The starting design is a 94-residue minibinder modelled against a bacterial DUF5655 domain-containing protein. Everything described here, structures and outcomes alike, is computed by prediction, and real binding may differ.

Target sequence: MSDSNATQTRLEIISDRTKDAHARIQQDFQSINPVVGLNRRMRNVGFPVDTITIDCLQTRRRIIILLNDETPETVQYQFAFKDKDPSSEFKTIQFNELTEQMLYDWIVSYFSSDKN

Starting binder sequence: NKMSFKEFLKKALKGEIYGDAEPPKFIEEIEEYSEEELKLIEKLKEKLLKLDPKAKAIEVYLRKDGSFWAVIYYEDENGKIDLDVRLYSLRALQ

Modelled complex:
């Protein structure tokens, strides 16, 4: 916890939850190696949005998470692919519902190779 | 003709939007690394550059849990800078 500011940003909060999920994935699975990406590029073109991506190097699958300042109580997300444009359809959940455990579960279910 | 959010999001995810970006303040910083850690950092930078040859500079911050942060800097034709912040597992690059 930072002593210089009692309030964490939403990007910092989701990043912490994602880091915790990432660490558990490393302990629990040898073959799932997510790459988390954080960027603020949308702000350079006038949208008050931060972007988090979680990529699977092996399957090229991507989870996209959007944090929009205009709707701070919610998070938008999409299960996508690194090598394709995102679809226009994003799902919405409450910010406090996107827990470390939910992120862990998303990574496990979406990034596991299909054994069939 | 004004680009839509979706069109800009597409560009952002491809690393095609440049501007005055700052790294997030919450990236852990370790001021001193051992000789072994410095060698590891240089190897990680080399591997990351091969994966992302557009990168102009890469900073690596090791974590205790077998992961590391990378701050990857990009420069466009006009000298504008942007960056990505990524968390990798060490084993995925070794």
């Amino acid at each position: 916890m930072s002593d210089s500011n009692a309030t964490q940003t939403r990007l910092e909060i989701i990043s912490d939850r994602t880091k915790d999920a990432h660490a558990r994935i490393q302990q629990d699975f040898q073959s799932i190696n997510p790459v988390v990406g954080l960027n603020r590029r949308m702000r350079n073109v006038g949208f008050p949005v931060d972007t988090i991506t979680i990529d699977c190097l092996q399957t090229r699958r991507r989870i996209i998470i959007l944090l929009n300042d205009e709707t701070p109580e919610t998070v938008q997300y999409q299960f996508a692919f690194k090598d394709k444009d995102p679809s226009s359809e994003f799902k919405t959940i409450q910010f406090n519902e996107l827990t470390e455990q939910m992120l862990y579960d998303w990574i496990v279910s979406y990034f596991s190779s299909d054994k069939n | 003709n004004k680009m839509s959010f979706k069109e800009f999001l597409k560009k952002a995810l491809k690393g095609e939007i440049y501007g005055d970006a700052e790294p997030p303040k919450f990236i852990e910083e370790i001021e001193e690394y051992s000789e072994e850690e410095l060698k590891l950092i240089e190897k990680l930078k080399e591997k990351l550059l091969k994966l992302d040859p557009k990168a102009k500079a890469i900073e690596v911050y090791l974590r205790k849990d077998g992961s590391f942060w990378a701050v990857i800097y990009y420069e466009d034709e006009n000298g504008k800078i942007d960056l990505d912040v990524r968390l990798y597992s060490l084993r995925a690059l070794q």

The binder's first helix lays Phe5, Phe8 and Leu9 against a hydrophobic patch around the target's Met42, while its Lys10 and Lys14 form salt bridges with the target's Asp85. Its third strand runs beside a target strand, with binder Val85 and Leu87 making backbone hydrogen bonds to target Leu38 and Val36. Just beyond, binder Arg91 reaches the target loop around Asn33. Each variant is made from the best design so far, the current lead, and compared with it.

What happens with F26W/L87H, in a binder loop and the third strand?

The variant ranks lower. Trp26 touches the same target residues as the phenylalanine: Leu11, Glu12, Ser15 and Leu38. His87 keeps the backbone bond to the target's Val36 but loses leucine's side-chain contacts with Val36 and His22. A polar ring may suit that site poorly, though the two edits are not separated here.

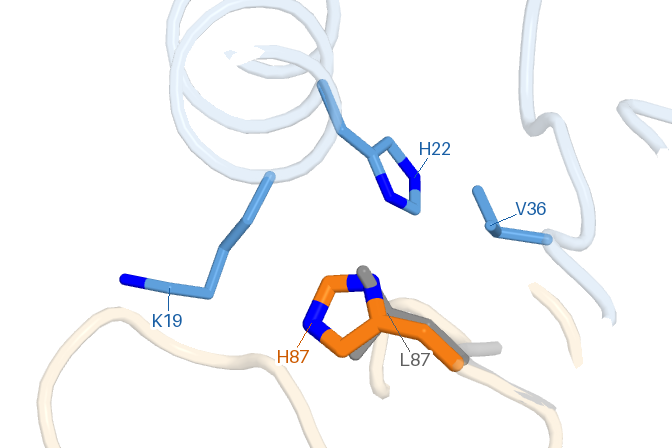
L87H beside target Lys19, His22 and Val36, with the old side chain gray, the new one orange and target residues blue. Throughout, dashed lines are the polar contacts of just the one model drawn; a bond that most other predictions lack is treated as absent in the text.

How does L87I fare on its own?

It is predicted to bind more weakly. Isoleucine stays paired with the target's Val36 but no longer reaches Lys19 or His22 on the target helix. The two side chains are equally large and similarly hydrophobic, so shape probably matters: isoleucine branches next to the backbone, whereas leucine carries its bulk farther out.

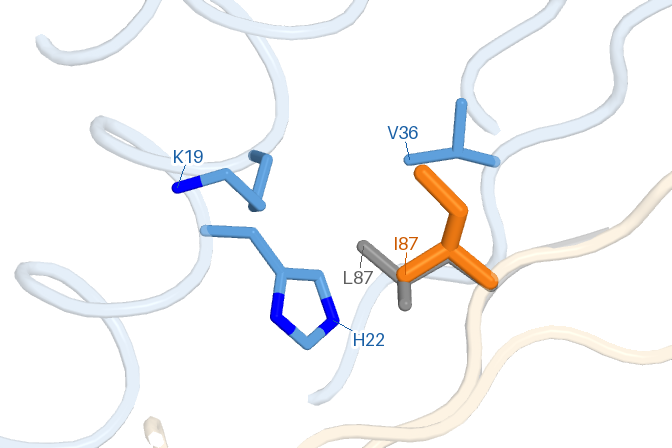
L87I with target Lys19, His22 and Val36.

What about the two loop edits I17M/F26L?

The ranking is about the same, and the current lead stays. Met17 rests against the target's Arg41 and Val45 as isoleucine does. Leu26 gives up the target's Leu11, while binder Asp20 and Ala21 gain backbone hydrogen bonds to the target's Asn44. These loops appear to tolerate other hydrophobic side chains.

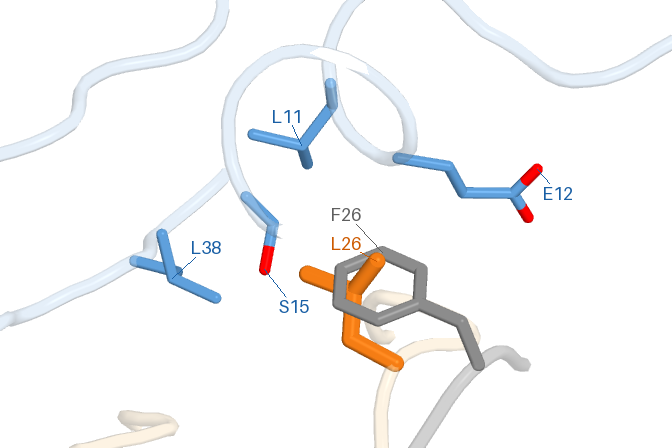
F26L with target Leu11, Glu12, Ser15 and Leu38.

And K10R/L87H?

This pair is computed to be unfavorable. Arg10 still touches the target's Asp85, but the salt bridge is gone despite the retained charge. His87 again loses side-chain contact with the target's His22 and Val36, and nearby binder Ser89 lets go of target Gln26 and Asn33. Either edit could contribute.

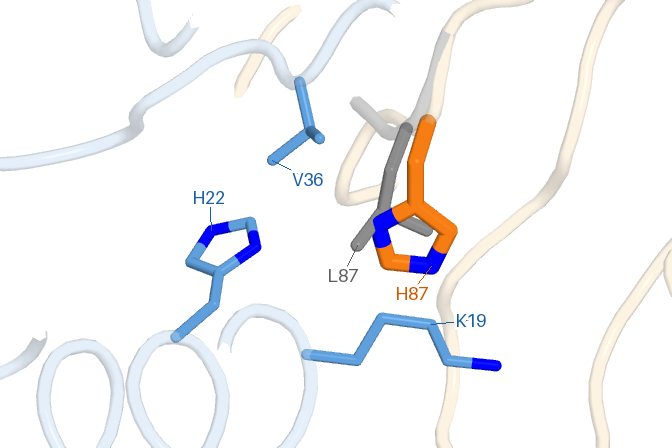
L87H with target Lys19, His22 and Val36.

What does R63Q do in the binder's first strand?

It ranks higher and becomes the current lead. Arg63 places a positive charge close to the target's positive Lys19. Neutral glutamine keeps the contact without that repulsion, and binder Asp65 now forms a salt bridge with Lys19 and touches the target's Ala23. Relieving the like-charge pairing is the likely benefit.

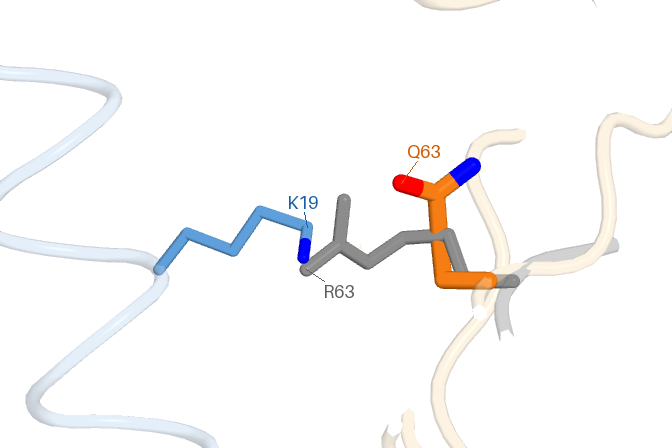
R63Q with target Lys19.

How does the first helix respond to F5V/K14F?

The variant is predicted to bind more weakly. Phe5 spans the target's Met42, Phe47, Val49 and Leu66, whereas the short valine makes no lasting contact. Phe14 cannot replace lysine's salt bridge to the target's Asp85. Binder Phe8 and Leu9 also leave Met42, suggesting that the paired edits loosen the helix as a whole.

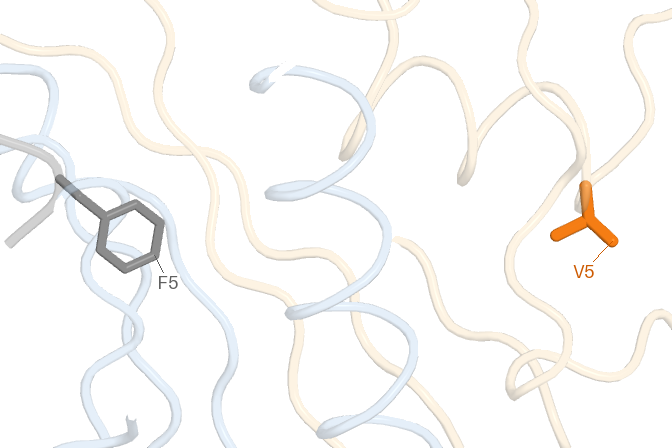
F5V, with the old binder overlaid on the new pose and no target residue near enough to be drawn.

What comes of two tyrosines in that helix, K10Y/L13Y?

The design ranks lower. Tyr10 forfeits the salt bridge to the target's Asp85, and Tyr13 trades leucine's contact with target Pro86 for a glancing one with Arg40. The binder settles in a different position, and its Phe5 loses most of the hydrophobic patch. Lost charge, added bulk or both may be responsible.

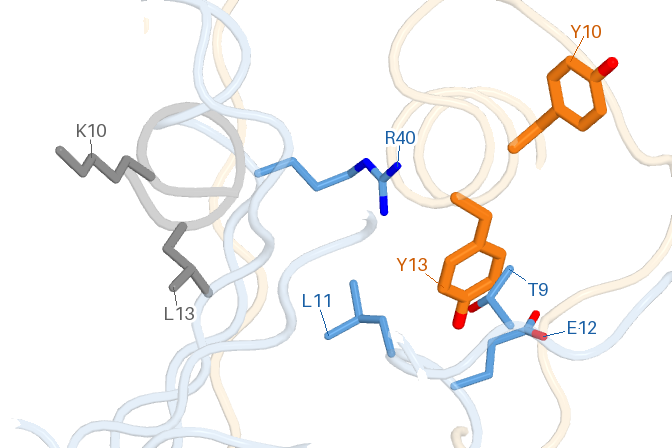
L13Y and K10Y with target Thr9, Leu11, Glu12 and Arg40, the old binder overlaid on the new pose.

Where does F26L/D65H land?

It comes out about level with the current lead and is not kept. Leu26 again drops the target's Leu11. His65 loses the salt bridge to target Lys19 but gains a backbone hydrogen bond to Gln26, and binder Asp20 and Ala21 bond to the target's Asn44. The gains may offset the losses, so this salt bridge looks replaceable.

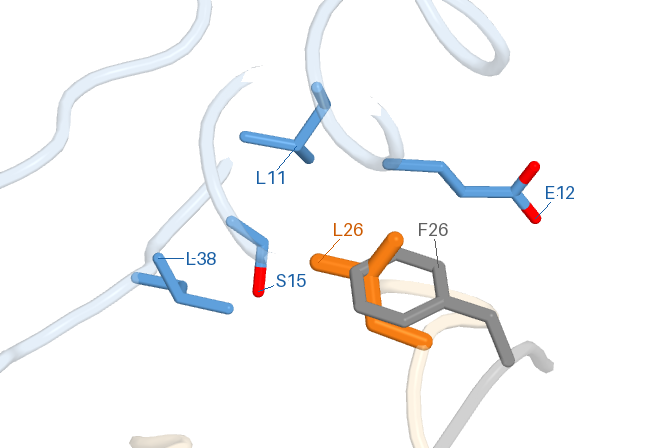
F26L with target Leu11, Glu12, Ser15 and Leu38.

What is the effect of A92T, near the binder's C-terminus?

The computed effect is neutral, so alanine stays. Ala92 sits against the target's Asn33, while threonine only grazes Asn33, Val35 and Leu57. The larger side chain seems to find no snug site at this edge of the interface.

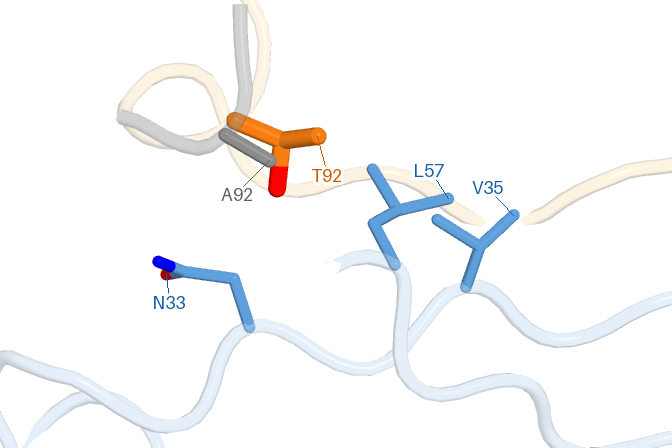
A92T with target Asn33, Val35 and Leu57.

How about K6L/D20N, in the first helix and the loop after it?

The variant is predicted to bind more tightly and takes over as the current lead. Lys6 touches only the target's Ser88, whereas Leu6 lies along Pro86, Ser87 and Ser88, plausibly a better nonpolar cover for that loop. Asn20 has no persistent contact, where aspartate brushes the target's Asn44. Binder Ala12 and Ile17 gain backbone hydrogen bonds to target Asn39 and Arg41, and binder Asp82 swaps its salt bridge with Arg41 for a hydrogen bond to Asn44. Neither edit can be credited alone.

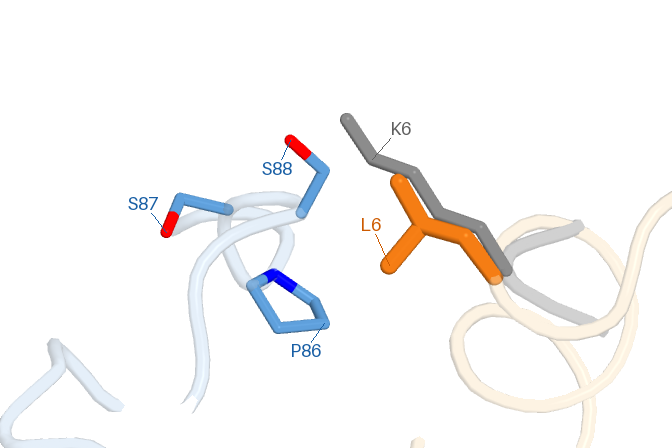
K6L with target Pro86, Ser87 and Ser88.

What follows from putting a charge in the first helix with F8K?

The rank hardly moves, and the current lead is unchanged. Lys8 meets the target's Met42, Val45 and Phe47 just as phenylalanine does. Its long hydrocarbon stem can probably stand in for the ring while the charged tip stays in water.

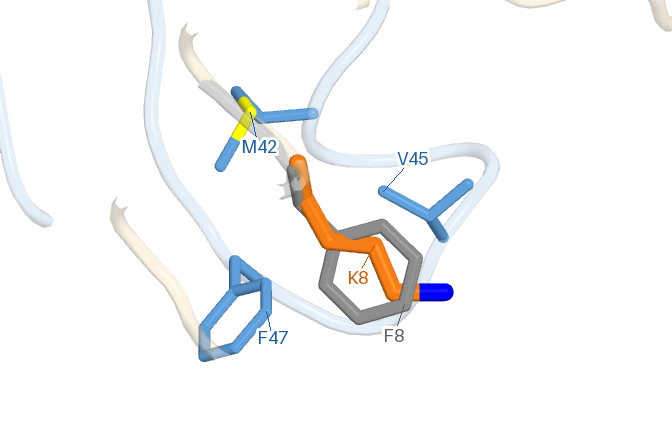
F8K with target Met42, Val45 and Phe47.

What does F26W/D82G bring?

It is computed to be favorable, and both edits are carried forward. Trp26 touches the target's Leu11 and Glu12, where the current lead's phenylalanine touches Glu12, Ser15 and Leu38. Gly82, in the third strand, loses aspartate's hydrogen bond to target Asn44 and only skims Arg41, while binder Asn20 gains a backbone bond to Asn44. These exchanges do not clearly explain the gain or show which edit supplies it.

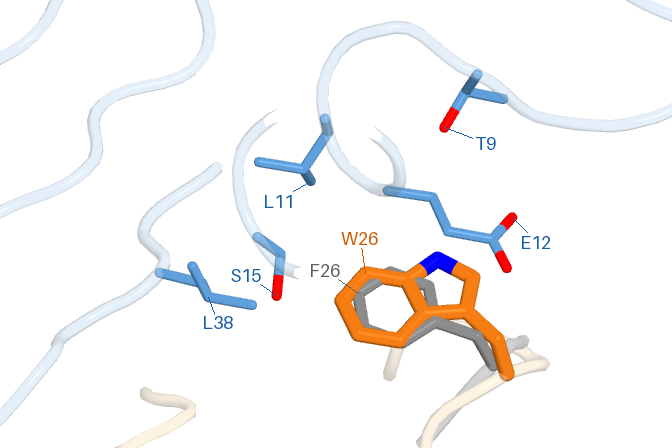
F26W with target Thr9, Leu11, Glu12, Ser15 and Leu38.

How do the polar edits F8Q/L13N turn out?

Together they rank lower. Gln8 retains the target contacts of phenylalanine, but Asn13 only brushes the target's Pro86, Arg62 and Ile64, and binder Lys10 loses its salt bridge to target Asp85. Since position 8 tolerates lysine, the loss of leucine's nonpolar contact with Pro86 is the likelier cause, though it is not tested alone.

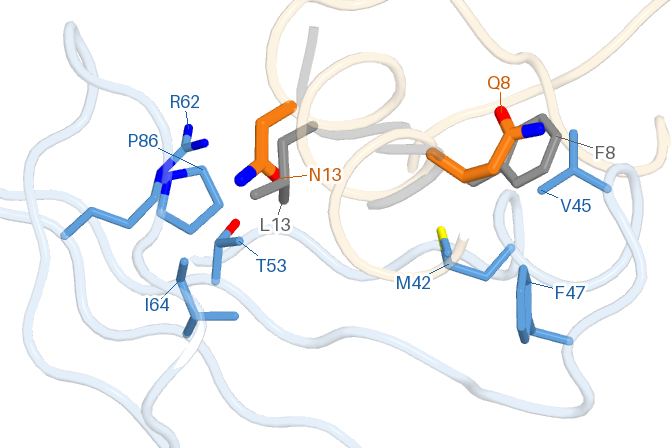
L13N and F8Q with target Met42, Val45, Phe47, Thr53, Arg62, Ile64 and Pro86.

What happens when G15W/N20T alters the loop after the first helix?

The variant ranks far lower. Trp15 leans on the target's Arg41 in place of glycine's backbone hydrogen bond, and Thr20 loses the backbone bond to target Asn44. Binder Ile17 also loses its bond to Arg41, although binder Ala12 and Leu83 gain bonds to it. Glycine can adopt backbone angles that strain other residues, so the loop may be distorted, but the contacts alone do not account for so large a drop.

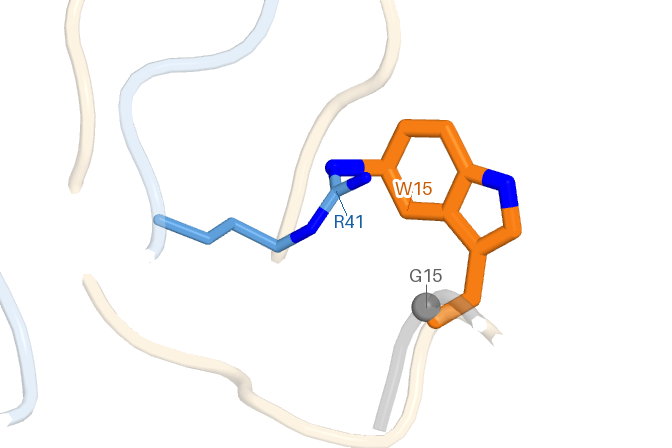
G15W with target Arg41.

And L87R/R91K, in and beyond the third strand?

This combination is predicted to bind more weakly. Arg87 keeps its backbone pairing but loses side-chain contact with the target's Val36 and brings positive charge next to target Lys19, whose salt bridge with binder Asp65 disappears. Lys91 lacks arginine's hydrogen bonds to the target's Asn33 and to the backbone of Gln26, Phe29 and Ile32. The cost cannot be divided between the edits.

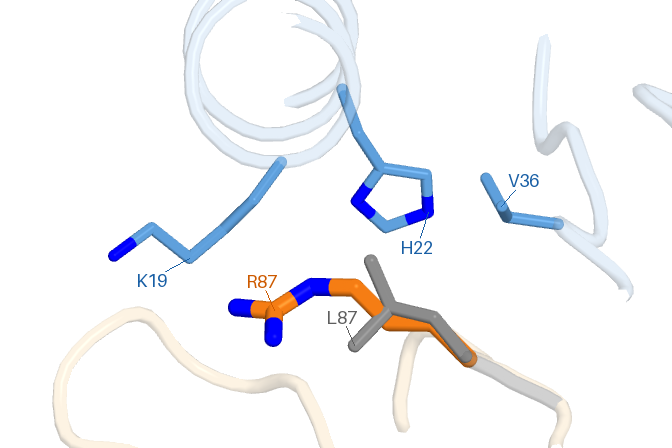
L87R with target Lys19, His22 and Val36.

What is the result of F8L/D65E?

It ranks about equally and is not adopted. Leu8 keeps the target's Val45 and Phe47 but misses Met42. Glu65 exchanges the salt bridge with target Lys19 for a backbone hydrogen bond to Gln26, while binder Gln63 now hydrogen-bonds to Lys19. Both positions again look accommodating.

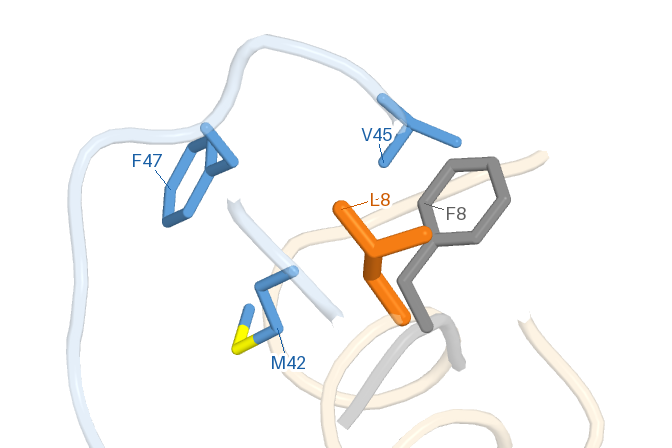
F8L with target Met42, Val45 and Phe47.

What does removing a strand side chain with Y88G do?

The edit is computed to be unfavorable. Tyr88 rests on the target's Val35, and glycine leaves nothing to fill that role. Binder Ser89 and Arg91 also lose contact with target Gln26 and Gln30, respectively. Glycine is a poor strand former, so it may loosen this segment as well.

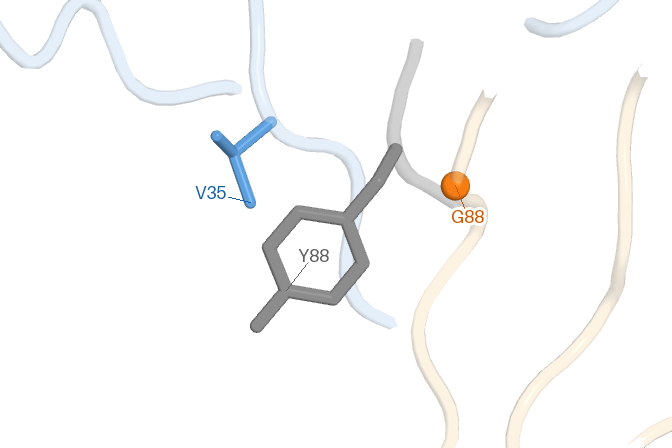
Y88G with target Val35.

How does R91H compare?

The ranking is essentially unchanged, and arginine stays. His91 gives up arginine's hydrogen bonds and only lightly meets the target's Gln26, Gln30 and Asn33, while binder Ser89 moves its hydrogen bond from Asn33 to Gln26. Arginine's network may be worth less than it looks, perhaps because water competes for it. In hindsight, this casts more suspicion on Arg87 in L87R/R91K.

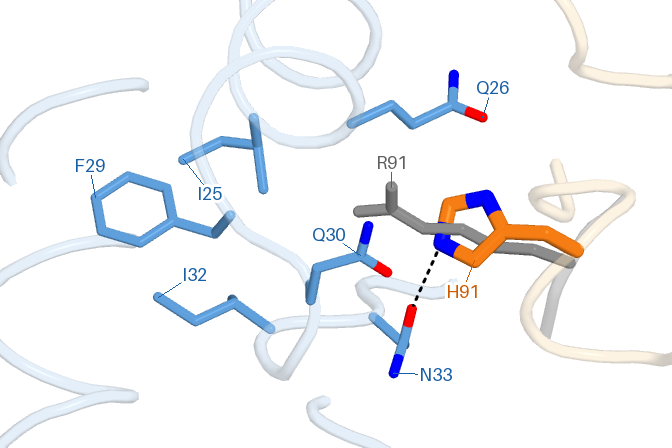
R91H with target Ile25, Gln26, Phe29, Gln30, Ile32 and Asn33.

The best design overall carries K6L/D20N/F26W/R63Q/D82G. It ranks far higher than the starting design, and its interface is predicted with confidence.

Final binder sequence: NKMSFLEFLKKALKGEIYGNAEPPKWIEEIEEYSEEELKLIEKLKEKLLKLDPKAKAIEVYLQKDGSFWAVIYYEDENGKIGLDVRLYSLRALQ

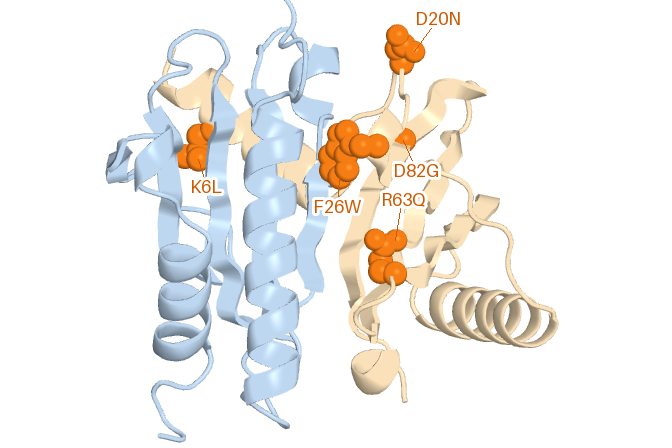
The whole final complex, with the target pale blue, the binder pale orange and the side chains that differ from the start as orange spheres.

For this target, the predictions favor a strand paired with its Val36 and Leu38, with leucine at binder position 87 to reach the target helix and a substantial side chain such as Tyr88 over the target's Val35. Near the target's Lys19, they favor neutral glutamine at binder position 63 over a positive charge.

On the binder's helix, the evidence comes mostly from paired edits. It favors a large hydrophobe at position 5 for the target's Met42 patch, leucines at 6 and 13 against the target's Pro86 loop, and lysines at 10 and 14 facing its Asp85. The best design also keeps Gly15 and includes Asn20, Trp26 and Gly82, whose individual contributions are unresolved. Binder positions 8, 17, 26, 65, 91 and 92 allow some variation. The predictions argue against isoleucine, histidine or arginine at 87, glycine at 88, removing the helix's anchoring side chains, and combining bulk at 15 with threonine at 20.